Designing a minibinder against a DUF1579 protein

The target is a DUF1579 domain-containing protein from unclassified Planctomycetota. Its site is a set of strands rich in aromatic residues and methionines, bordered by loops and scattered charges.

Target sequence: MDSHMPAPGPLHQRLGALTGHWAGPEHMQPSPWSPEPQTRRGAIRGRMLDGFFVITEYEQTDDSGAVTFRGHGVYSVDPETDECLMYWFDSMGGKGGTARGGFDGNRLVFENSSPMGKHRYAYTFEDGLTVFEMAMAPEGGEWTTLMRGEYAAVD

The binder is a three-helix protein of 92 residues, and it starts as: SDRREEERIQRKLQEIQEKIYEIRAELRRLRRKHPGDEEAEEELEEIEEKLRRLQEIIRRLLMDPDAADPEERLERIIEVMEDLIEALRELR

Computed backbone of the complex, before any changes:
Amino acid sequence: MDSHMPAPGPLHQRLGALTGHWAGPEHMQPSPWSPEPQTRRGAIRGRMLDGFFVITEYEQTDDSGAVTFRGHGVYSVDPETDECLMYWFDSMGGKGGTARGGFDGNRLVFENSSPMGKHRYAYTFEDGLTVFEMAMAPEGGEWTTLMRGEYAAVD
Amino acid sequence: SDRREEERIQRKLQEIQEKIYEIRAELRRLRRKHPGDEEAEEELEEIEEKLRRLQEIIRRLLMDPDAADPEERLERIIEVMEDLIEALRELR
């Protein structure tokens, strides 16, 4: 019987770290194109779909409480390679995109490439705290962190 | 990815960086020239807010490799920055 129904594996269970309601400050790091640091607040709501996929809704707000950005993520495991997958759609439009990666200890890292350069999206899961960092590196260049979010569980 | 597209994008990013420097330098100069001028300060604040909005869009393009039409958006940003520079030149 069980051979006819796929079952989630350990990596699917580990993606469960993305589920729940998380919120906290986000720090936009200085860069040559935006030399002044900025702070926002982010909220991430994640749920599991049948143990295979984590579905997330992300919302960013400014100091006035106005929504400045929204995103939708789907996280999964490639059953042929055991790589973690991230599918992402957001309020910048477009067709959405994908990134691939995996766990290194308590850190889940995804990478992608585009004409803008290489991109890294990293989640660090600690007791009651999730840290997110987004970094970019131009071709042949150094990695620069562009944003860091620090989220606590919200009951 | 297309090497020619990458080169055009990098050139646009460099041009944007230079225009940001120019706009910020002009804002500082004009504030020194018009101390206490309420009308000038209001216009300078409007320009500065527009620059912050453009910088937010740039940040998101740098963070999101699959944003729609990145080269076209960078070109539009450059065009708006040129308008801001023109507005600063007209401010007396």
């Amino acid at each position: 019987m069980d051979s006819h129904m796929p079952a989630p594996g350990p990596l699917h269970q580990r993606l469960g770290a993305l589920t729940g309601h998380w919120a906290g400050p986000e720090h936009m790091q200085p860069s040559p194109w935006s030399p002044e640091p900025q702070t926002r607040r982010g909220a991430i709501r994640g749920r599991m779909l049948d143990g295979f996929f984590v579905i997330t809704e992300y919302e960013q707000t400014d100091d006035s409480g106005a929504v400045t950005f929204r995103g939708h993520g789907v996280y999964s495991v490639d059953p042929e390679t055991d790589e973690c997958l991230m599918y992402w759609f957001d309020s910048m439009g477009g067709k959405g995109g994908t990134a691939r990666g995996g766990f290194d200890g308590n850190r889940l890292v995804f990478e992608n490439s585009s004409p803008m350069g290489k991109h890294r999206y990293a989640y660090t899961f600690e007791d009651g705290l999730t840290v997110f960092e987004m970094a970019m590196a131009p071709e042949g260049g150094e990695w620069t962190t562009l944003m860091r979010g620090e989220y606590a569980a919200v009951d | 990815s297309d090497r020619r597209e990458e080169e055009r994008i990098q050139r646009k990013l460099q041009e944007i960086q230079e225009k940001i420097y120019e706009i910020r330098a002009e804002l500082r100069r004009l504030r020194r020239k018009h101390p206490g001028d309420e009308e000038a300060e209001e216009e300078l604040e409007e320009i500065e807010e527009k620059l912050r909005r453009l910088q937010e869009i740039i940040r998101r393009l740098l963070m999101d490799p699959d944003a729609a039409d990145p080269e076209e958006r960078l070109e539009r940003i450059i065009e708006v920055m040129e308008d801001l520079i023109e507005a600063l030149r007209e401010l007396r």

At the outset, binder helix 1 lies against target Trp33, Pro115 and Met116. Helix 2 crosses the strands, and the loop after it sits near target Asp90 and Gly96. All structures and effects on binding described here are computed by a predictive model, and none has been measured. Each mutant alters the binder and is compared with the current lead, the best design up to that point.

We begin with D66N, which gives a predicted gain. Both side chains rest against target Gly96 and Gly97, so their contacts do not explain it. One inference is that a binder loop near target Asp90 does better with less negative charge. This mutant becomes the current lead.

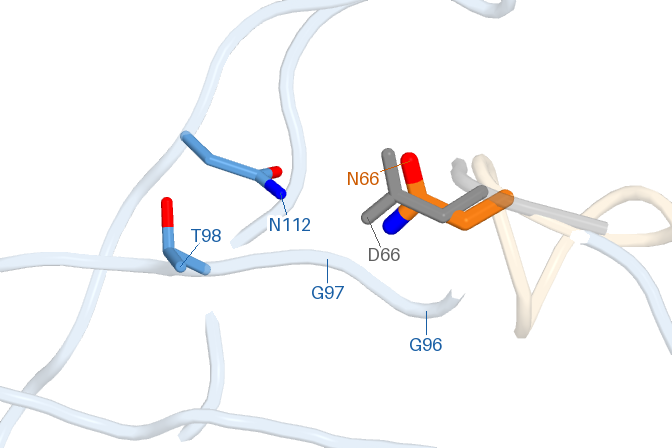
D66N near target Gly96, Gly97 and Asn112, with the old side chain in gray, the new one in orange and target residues in blue. Each close-up shows one of several predicted models, with close polar atoms joined by dashes; a bond that most other predictions lack is treated as absent in the text.

The combination of E5L, L62F and A67P is predicted to be neutral. Binder position 5 still touches target Pro115. At the end of helix 2, Phe62 adds target Met116 and Leu146 to the leucine's partners, while loop position 67 trades target Met92 for Ser114. The extra nonpolar contact brings no net advantage, and the lead stays.

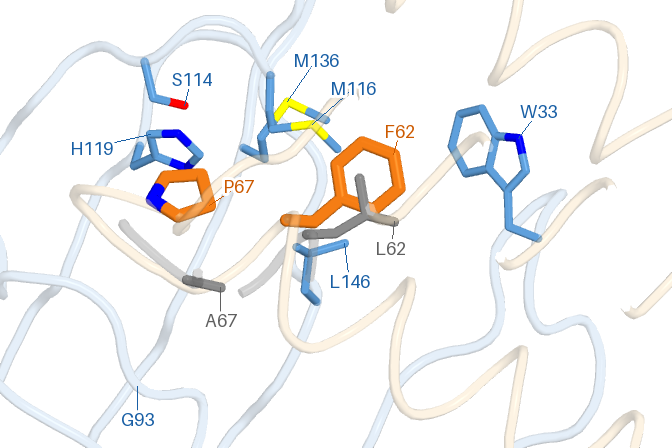
L62F and A67P with target Trp33, Ser114, Met116 and Leu146.

With Q17K, R24V and I58V, the modelled interaction is essentially unchanged. On helix 1, Lys17 reaches target Trp33 as well as Pro32, but Val24 gives up the salt bridge to target Glu36. Binder Val58 still meets target Trp33. Opposing effects may cancel, and nothing is kept.

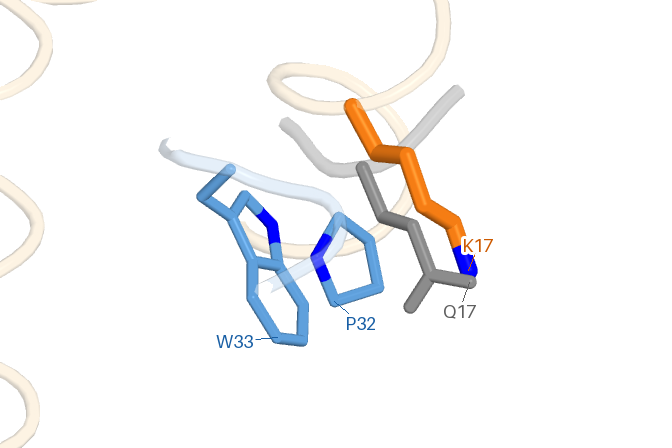
Q17K beside target Pro32 and Trp33.

Pairing E56L with N66R produces a large predicted loss. Binder Glu56 forms a salt bridge with target Arg40, which leucine only grazes. In the loop, Arg66 retains target Gly97 but leaves Gly96. The broken charge pair is a plausible cause, though the bulky arginine may contribute. Both changes are dropped.

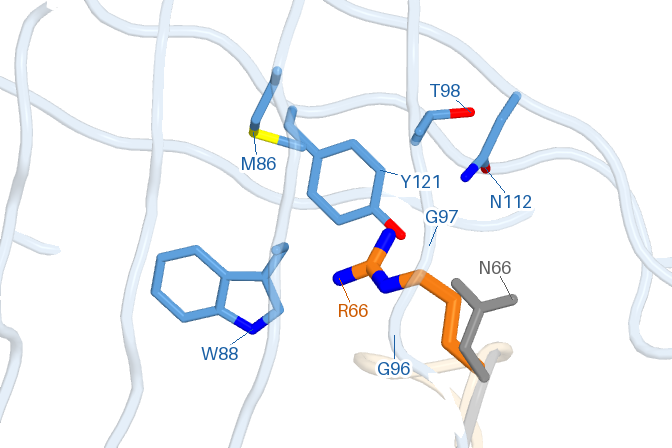
N66R among target Trp88, Gly96, Gly97 and Asn112.

For L62V with R73F, the predicted effect is negative. Binder Arg73, on helix 3, hydrogen-bonds to the backbone of target Met92, something a phenyl ring cannot do. Binder Val62 loses none of the leucine's partners, but farther away binder Arg24 loses its salt bridge. The missing polar links may explain the result, and the lead stands.

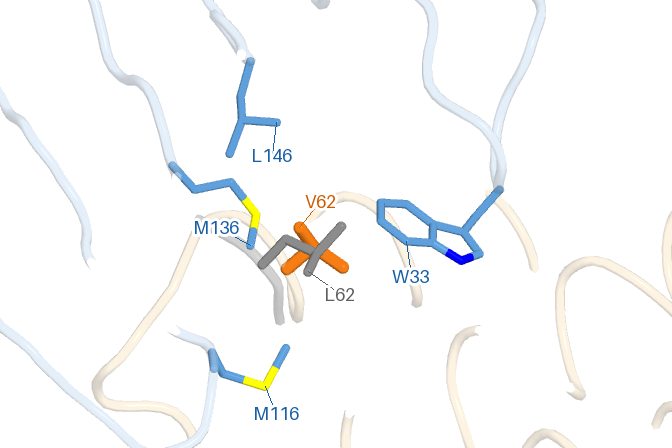
L62V with target Trp33, Met116, Met136 and Leu146.

The next mutant, E6R with R59I, is predicted to be neutral. Binder Arg6 removes a likely repulsion from target Glu139. On helix 2, however, Ile59 exchanges hydrogen bonds to target Ser34, Glu36 and Gln38 for simple contact with Ser34 and Leu146. One effect could offset the other, and neither change is adopted.

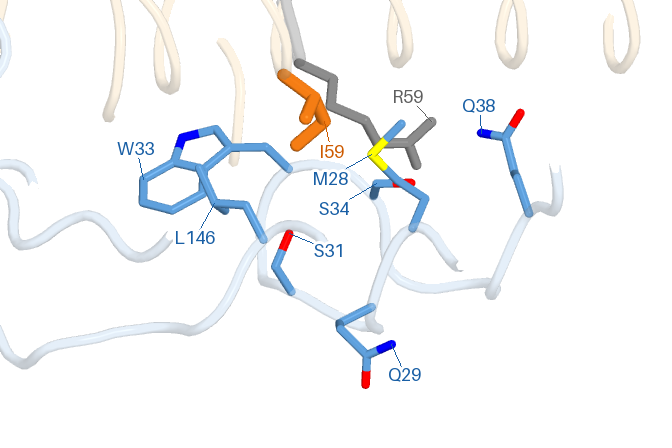
R59I near target Met28, Ser34, Gln38 and Leu146.

When I58F accompanies P65N, the modelled interaction gets much weaker. Binder Asn65 makes new hydrogen bonds to target Asn112 and Tyr121, but the loop gives up proline's rigidity. Binder Phe58 stays against target Trp33 while binder Leu13 and Ile16 lose their packing there, which suggests crowding. Either change could be responsible, and both are discarded.

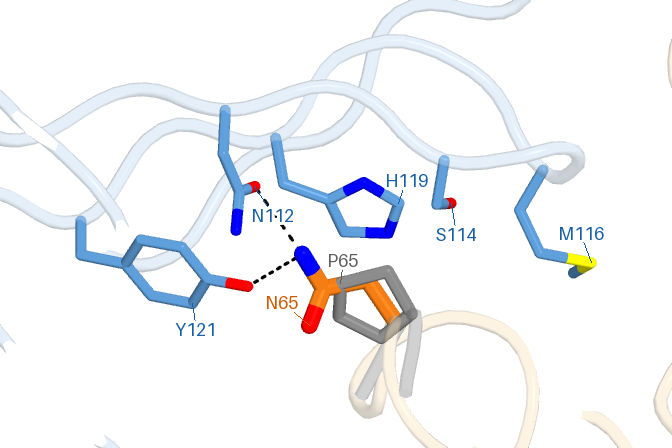
P65N with target Asn112, Ser114, His119 and Tyr121.

Together, R59I, L62F and D64S make little predicted difference. In the binder loop, Ser64 replaces a close approach of negative charges with a hydrogen bond to target Asp90. Binder Phe62 again broadens its nonpolar contacts, while Ile59 again forfeits the arginine's hydrogen bonds. These trades seem to balance, and the lead is retained.

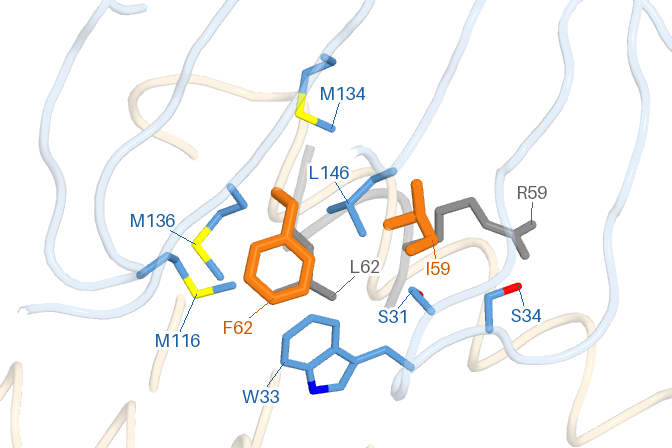
L62F and R59I with target Trp33, Ser34, Met136 and Leu146.

Combining Q17A and D64N is predicted to be beneficial. Binder Asp64 sits close to target Asp90, acid beside acid. Asparagine keeps the shape, drops the charge and hydrogen-bonds to that carboxylate. This is an appealing explanation, although binder Ala17 also adds a contact with target Trp33 and may share the credit. Both changes join D66N in the current lead.

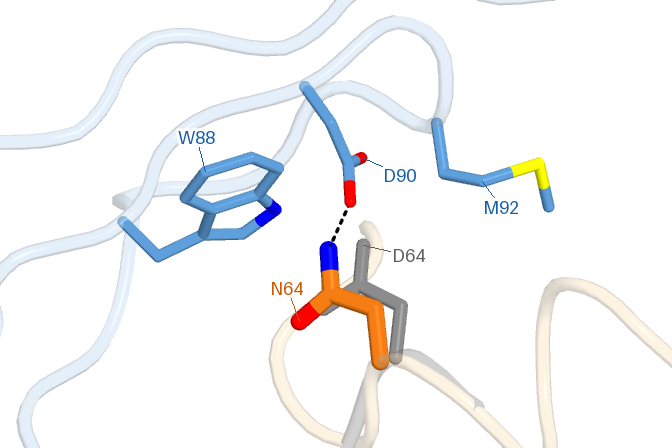
D64N beside target Trp88, Asp90 and Met92.

Made on its own, L62F gives a predicted loss. The ring keeps the leucine's contacts with target Trp33 and Met136 and adds Met116 and Leu146, while neighbouring binder Met63 loses target Met147. The contacts offer no clear explanation, though the larger side chain may fit awkwardly among these neighbours. Touching more residues need not mean a better fit, and the lead keeps its leucine.

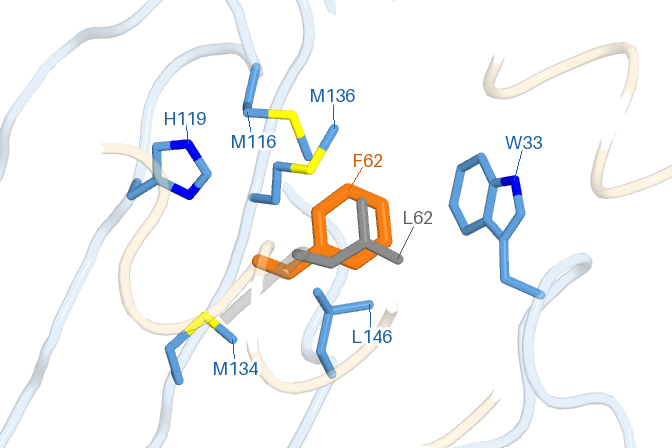
L62F among target Trp33, Met116, Met136 and Leu146.

The triple mutant E6M, I58Y and A68M is predicted to be deleterious. Binder Met6 meets target Glu139 without charge repulsion, and binder Met68 hardly reaches the target. Binder Tyr58 hydrogen-bonds to the backbone of target Trp33, but binder Leu13 loses its own hydrogen bond to that tryptophan and Ile16 loses contact with it. As with phenylalanine, a ring at 58 may disturb helix 1. The lead is unchanged.

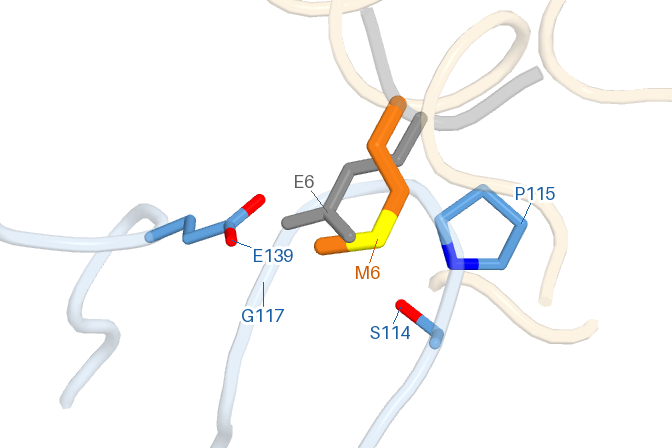
E6M near target Pro115 and Glu139.

With L61V, L62F and M63R, all at the end of helix 2, the modelled interaction gets stronger. Binder position 61 shifts from target Met92 to Met116, and the backbone hydrogen bond of position 62 moves from target His119 to Tyr121. Binder Arg63 leaves the methionine's contacts with target Leu146 and Met147 to lie against Trp88, Tyr121 and Phe132, aromatic company that often suits arginine. Since L62F alone is unfavourable, its new neighbours presumably accommodate or outweigh it. All three changes enter the current lead.

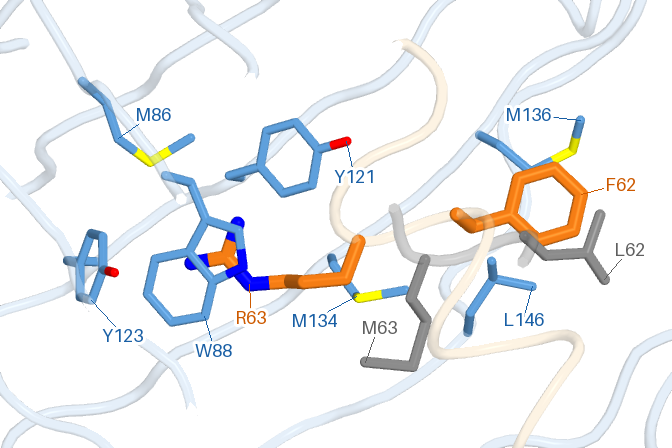
L62F and M63R with target Trp88, Tyr121, Met134 and Met136.

Next come I9V and E56D, and the predicted effect is positive. Each side chain loses a carbon yet keeps its partners: binder Val9 touches target Pro115 and Met116, and binder Asp56 pairs with target Arg40. New contacts from binder Glu5 to target Pro115 and from binder Gln55 to target Ser34 hint that the helices settle more snugly. Both changes are carried forward.

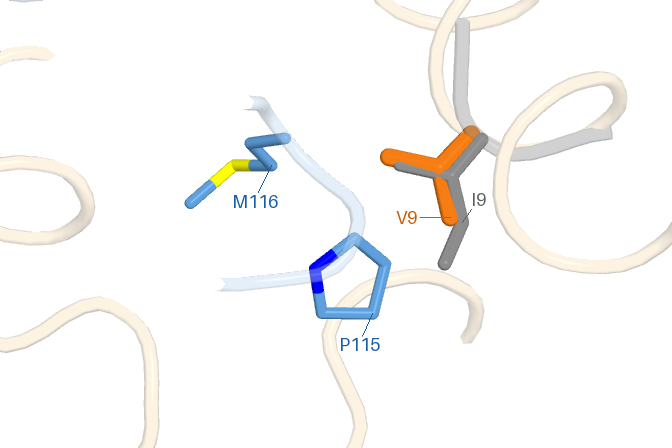
I9V beside target Pro115 and Met116.

Introducing E6A and N64S results in a predicted loss. Binder Ala6 removes the negative charge near target Glu139. Binder Asn64 now hydrogen-bonds to the backbone of target Trp88 and Lys95, whereas serine bonds to Asp90 instead. Binder Leu13 and Ile20 also lose their packing against target Trp33. Those losses may outweigh any charge relief, and the mutant is set aside.

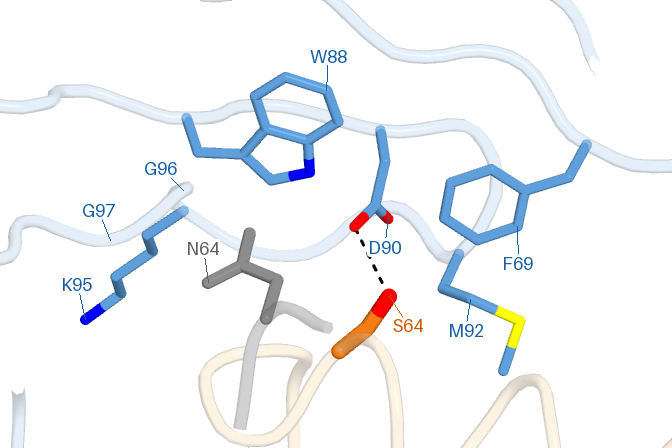
N64S among target Trp88, Asp90, Met92 and Lys95.

For I20V with R63G, the predicted effect is strongly negative. Binder Val20 preserves contact with target Trp33 and Pro35. Binder Gly63 keeps the backbone hydrogen bond to target Tyr121 but has no side chain to offer Trp88, Phe132 and Met134. That vacancy, along with glycine's poor helix propensity, is the likelier cause. The lead remains as it is.

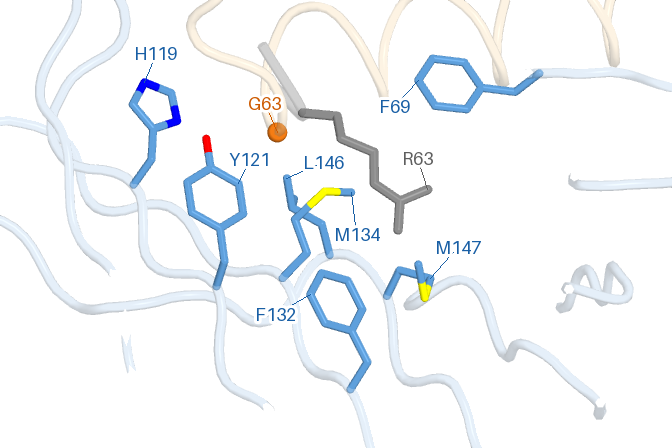
R63G with target Tyr121, Phe132 and Met134.

The pair Q55D and R60V, both on helix 2, is predicted to be highly deleterious. Binder Asp55 bonds to target Ser34 and Gln38 but cannot donate the glutamine's hydrogen bond to the Trp33 backbone. Binder Val60 still touches target Phe69 and Met92 but loses the arginine's hydrogen bonds to Thr68. Donors appear valuable at one or both positions, and neither change is kept.

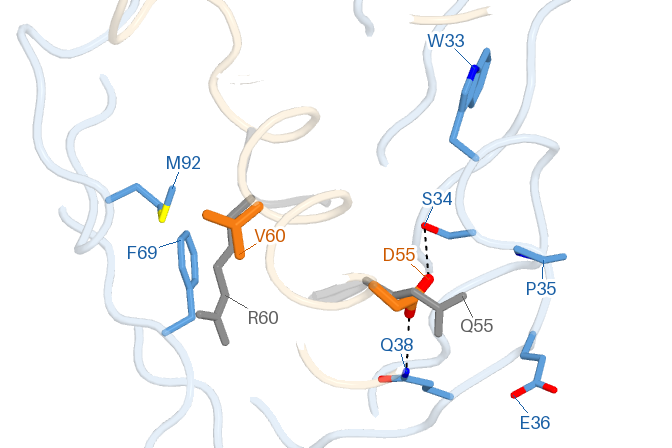
R60V and Q55D with target Trp33, Ser34, Gln38, Phe69 and Met92.

A mutant carrying R59I, V61L and A67P leaves the modelled interaction about the same. Binder Ile59 loses hydrogen bonds to target Ser34 and Gln38, while binder Leu61 spans target Met92 and Met116. Binder Pro67 gives up a backbone hydrogen bond with target Lys95 and meets Met116 and His119. Added packing may compensate for lost bonds, and the current lead holds.

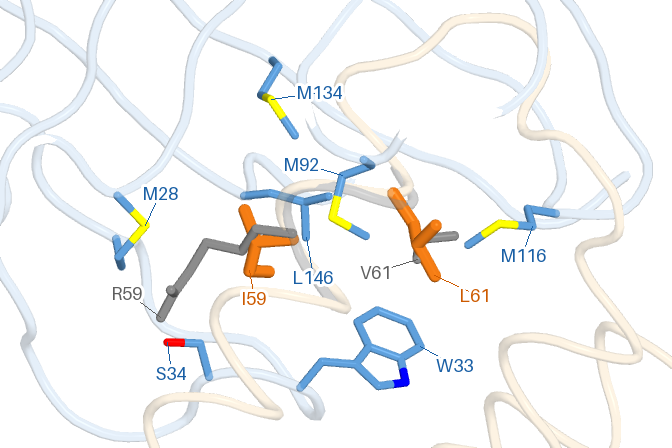
R59I and V61L near target Ser34, Met92, Met116 and Leu146.

Making D56V with A67K brings a large predicted loss. In the lead, binder Asp56 pairs with target Arg40, and binder Ala67 bonds backbone to backbone with target Lys95. The mutant cannot be placed reliably on the target, so its contacts are unknown. Valine cannot form the salt bridge, and lysine might be repelled by target Lys95, but these are only chemical inferences. Both changes are rejected.

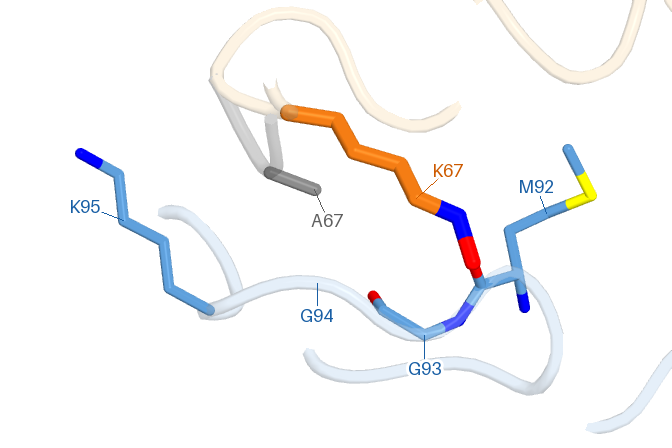
A67K with target Met92, Gly93, Gly94 and Lys95.

The best design overall carries I9V, Q17A, E56D, L61V, L62F, M63R, D64N and D66N. It shows a large predicted gain over the start, and its interface is modelled with confidence.

Final sequence: SDRREEERVQRKLQEIAEKIYEIRAELRRLRRKHPGDEEAEEELEEIEEKLRRLQDIIRRVFRNPNAADPEERLERIIEVMEDLIEALRELR

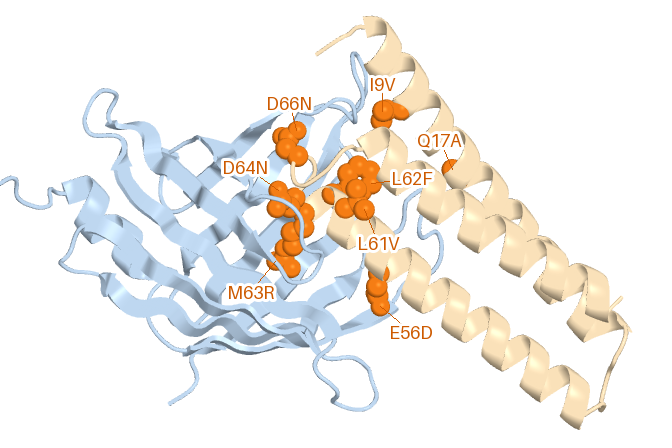
The whole final complex, with the target in pale blue, the binder in pale orange and side chains that differ from the start as orange spheres.

The predictions favour a binder that surrounds target Trp33 with aliphatic side chains at positions 13, 16, 20 and 58, and covers target Pro115 and Met116 with a modest one at 9. Along helix 2, they favour an acid at 56 facing target Arg40 and hydrogen-bond donors at 55 and 60. That helix does best ending in Val61, Phe62 and Arg63 as a set, with the arginine against target Trp88 and Phe132. In the following loop, the preferred pattern is neutral asparagine at 64 and 66 on either side of Pro65. Binder position 59 appears more tolerant.

The predictions discourage acidic loop residues near target Asp90, and Phe62 without its accompanying changes. They also argue against aromatic rings at 58, a nonpolar residue at 56 and glycine at 63, although those three warnings come from mutants with several changes and are correspondingly less certain.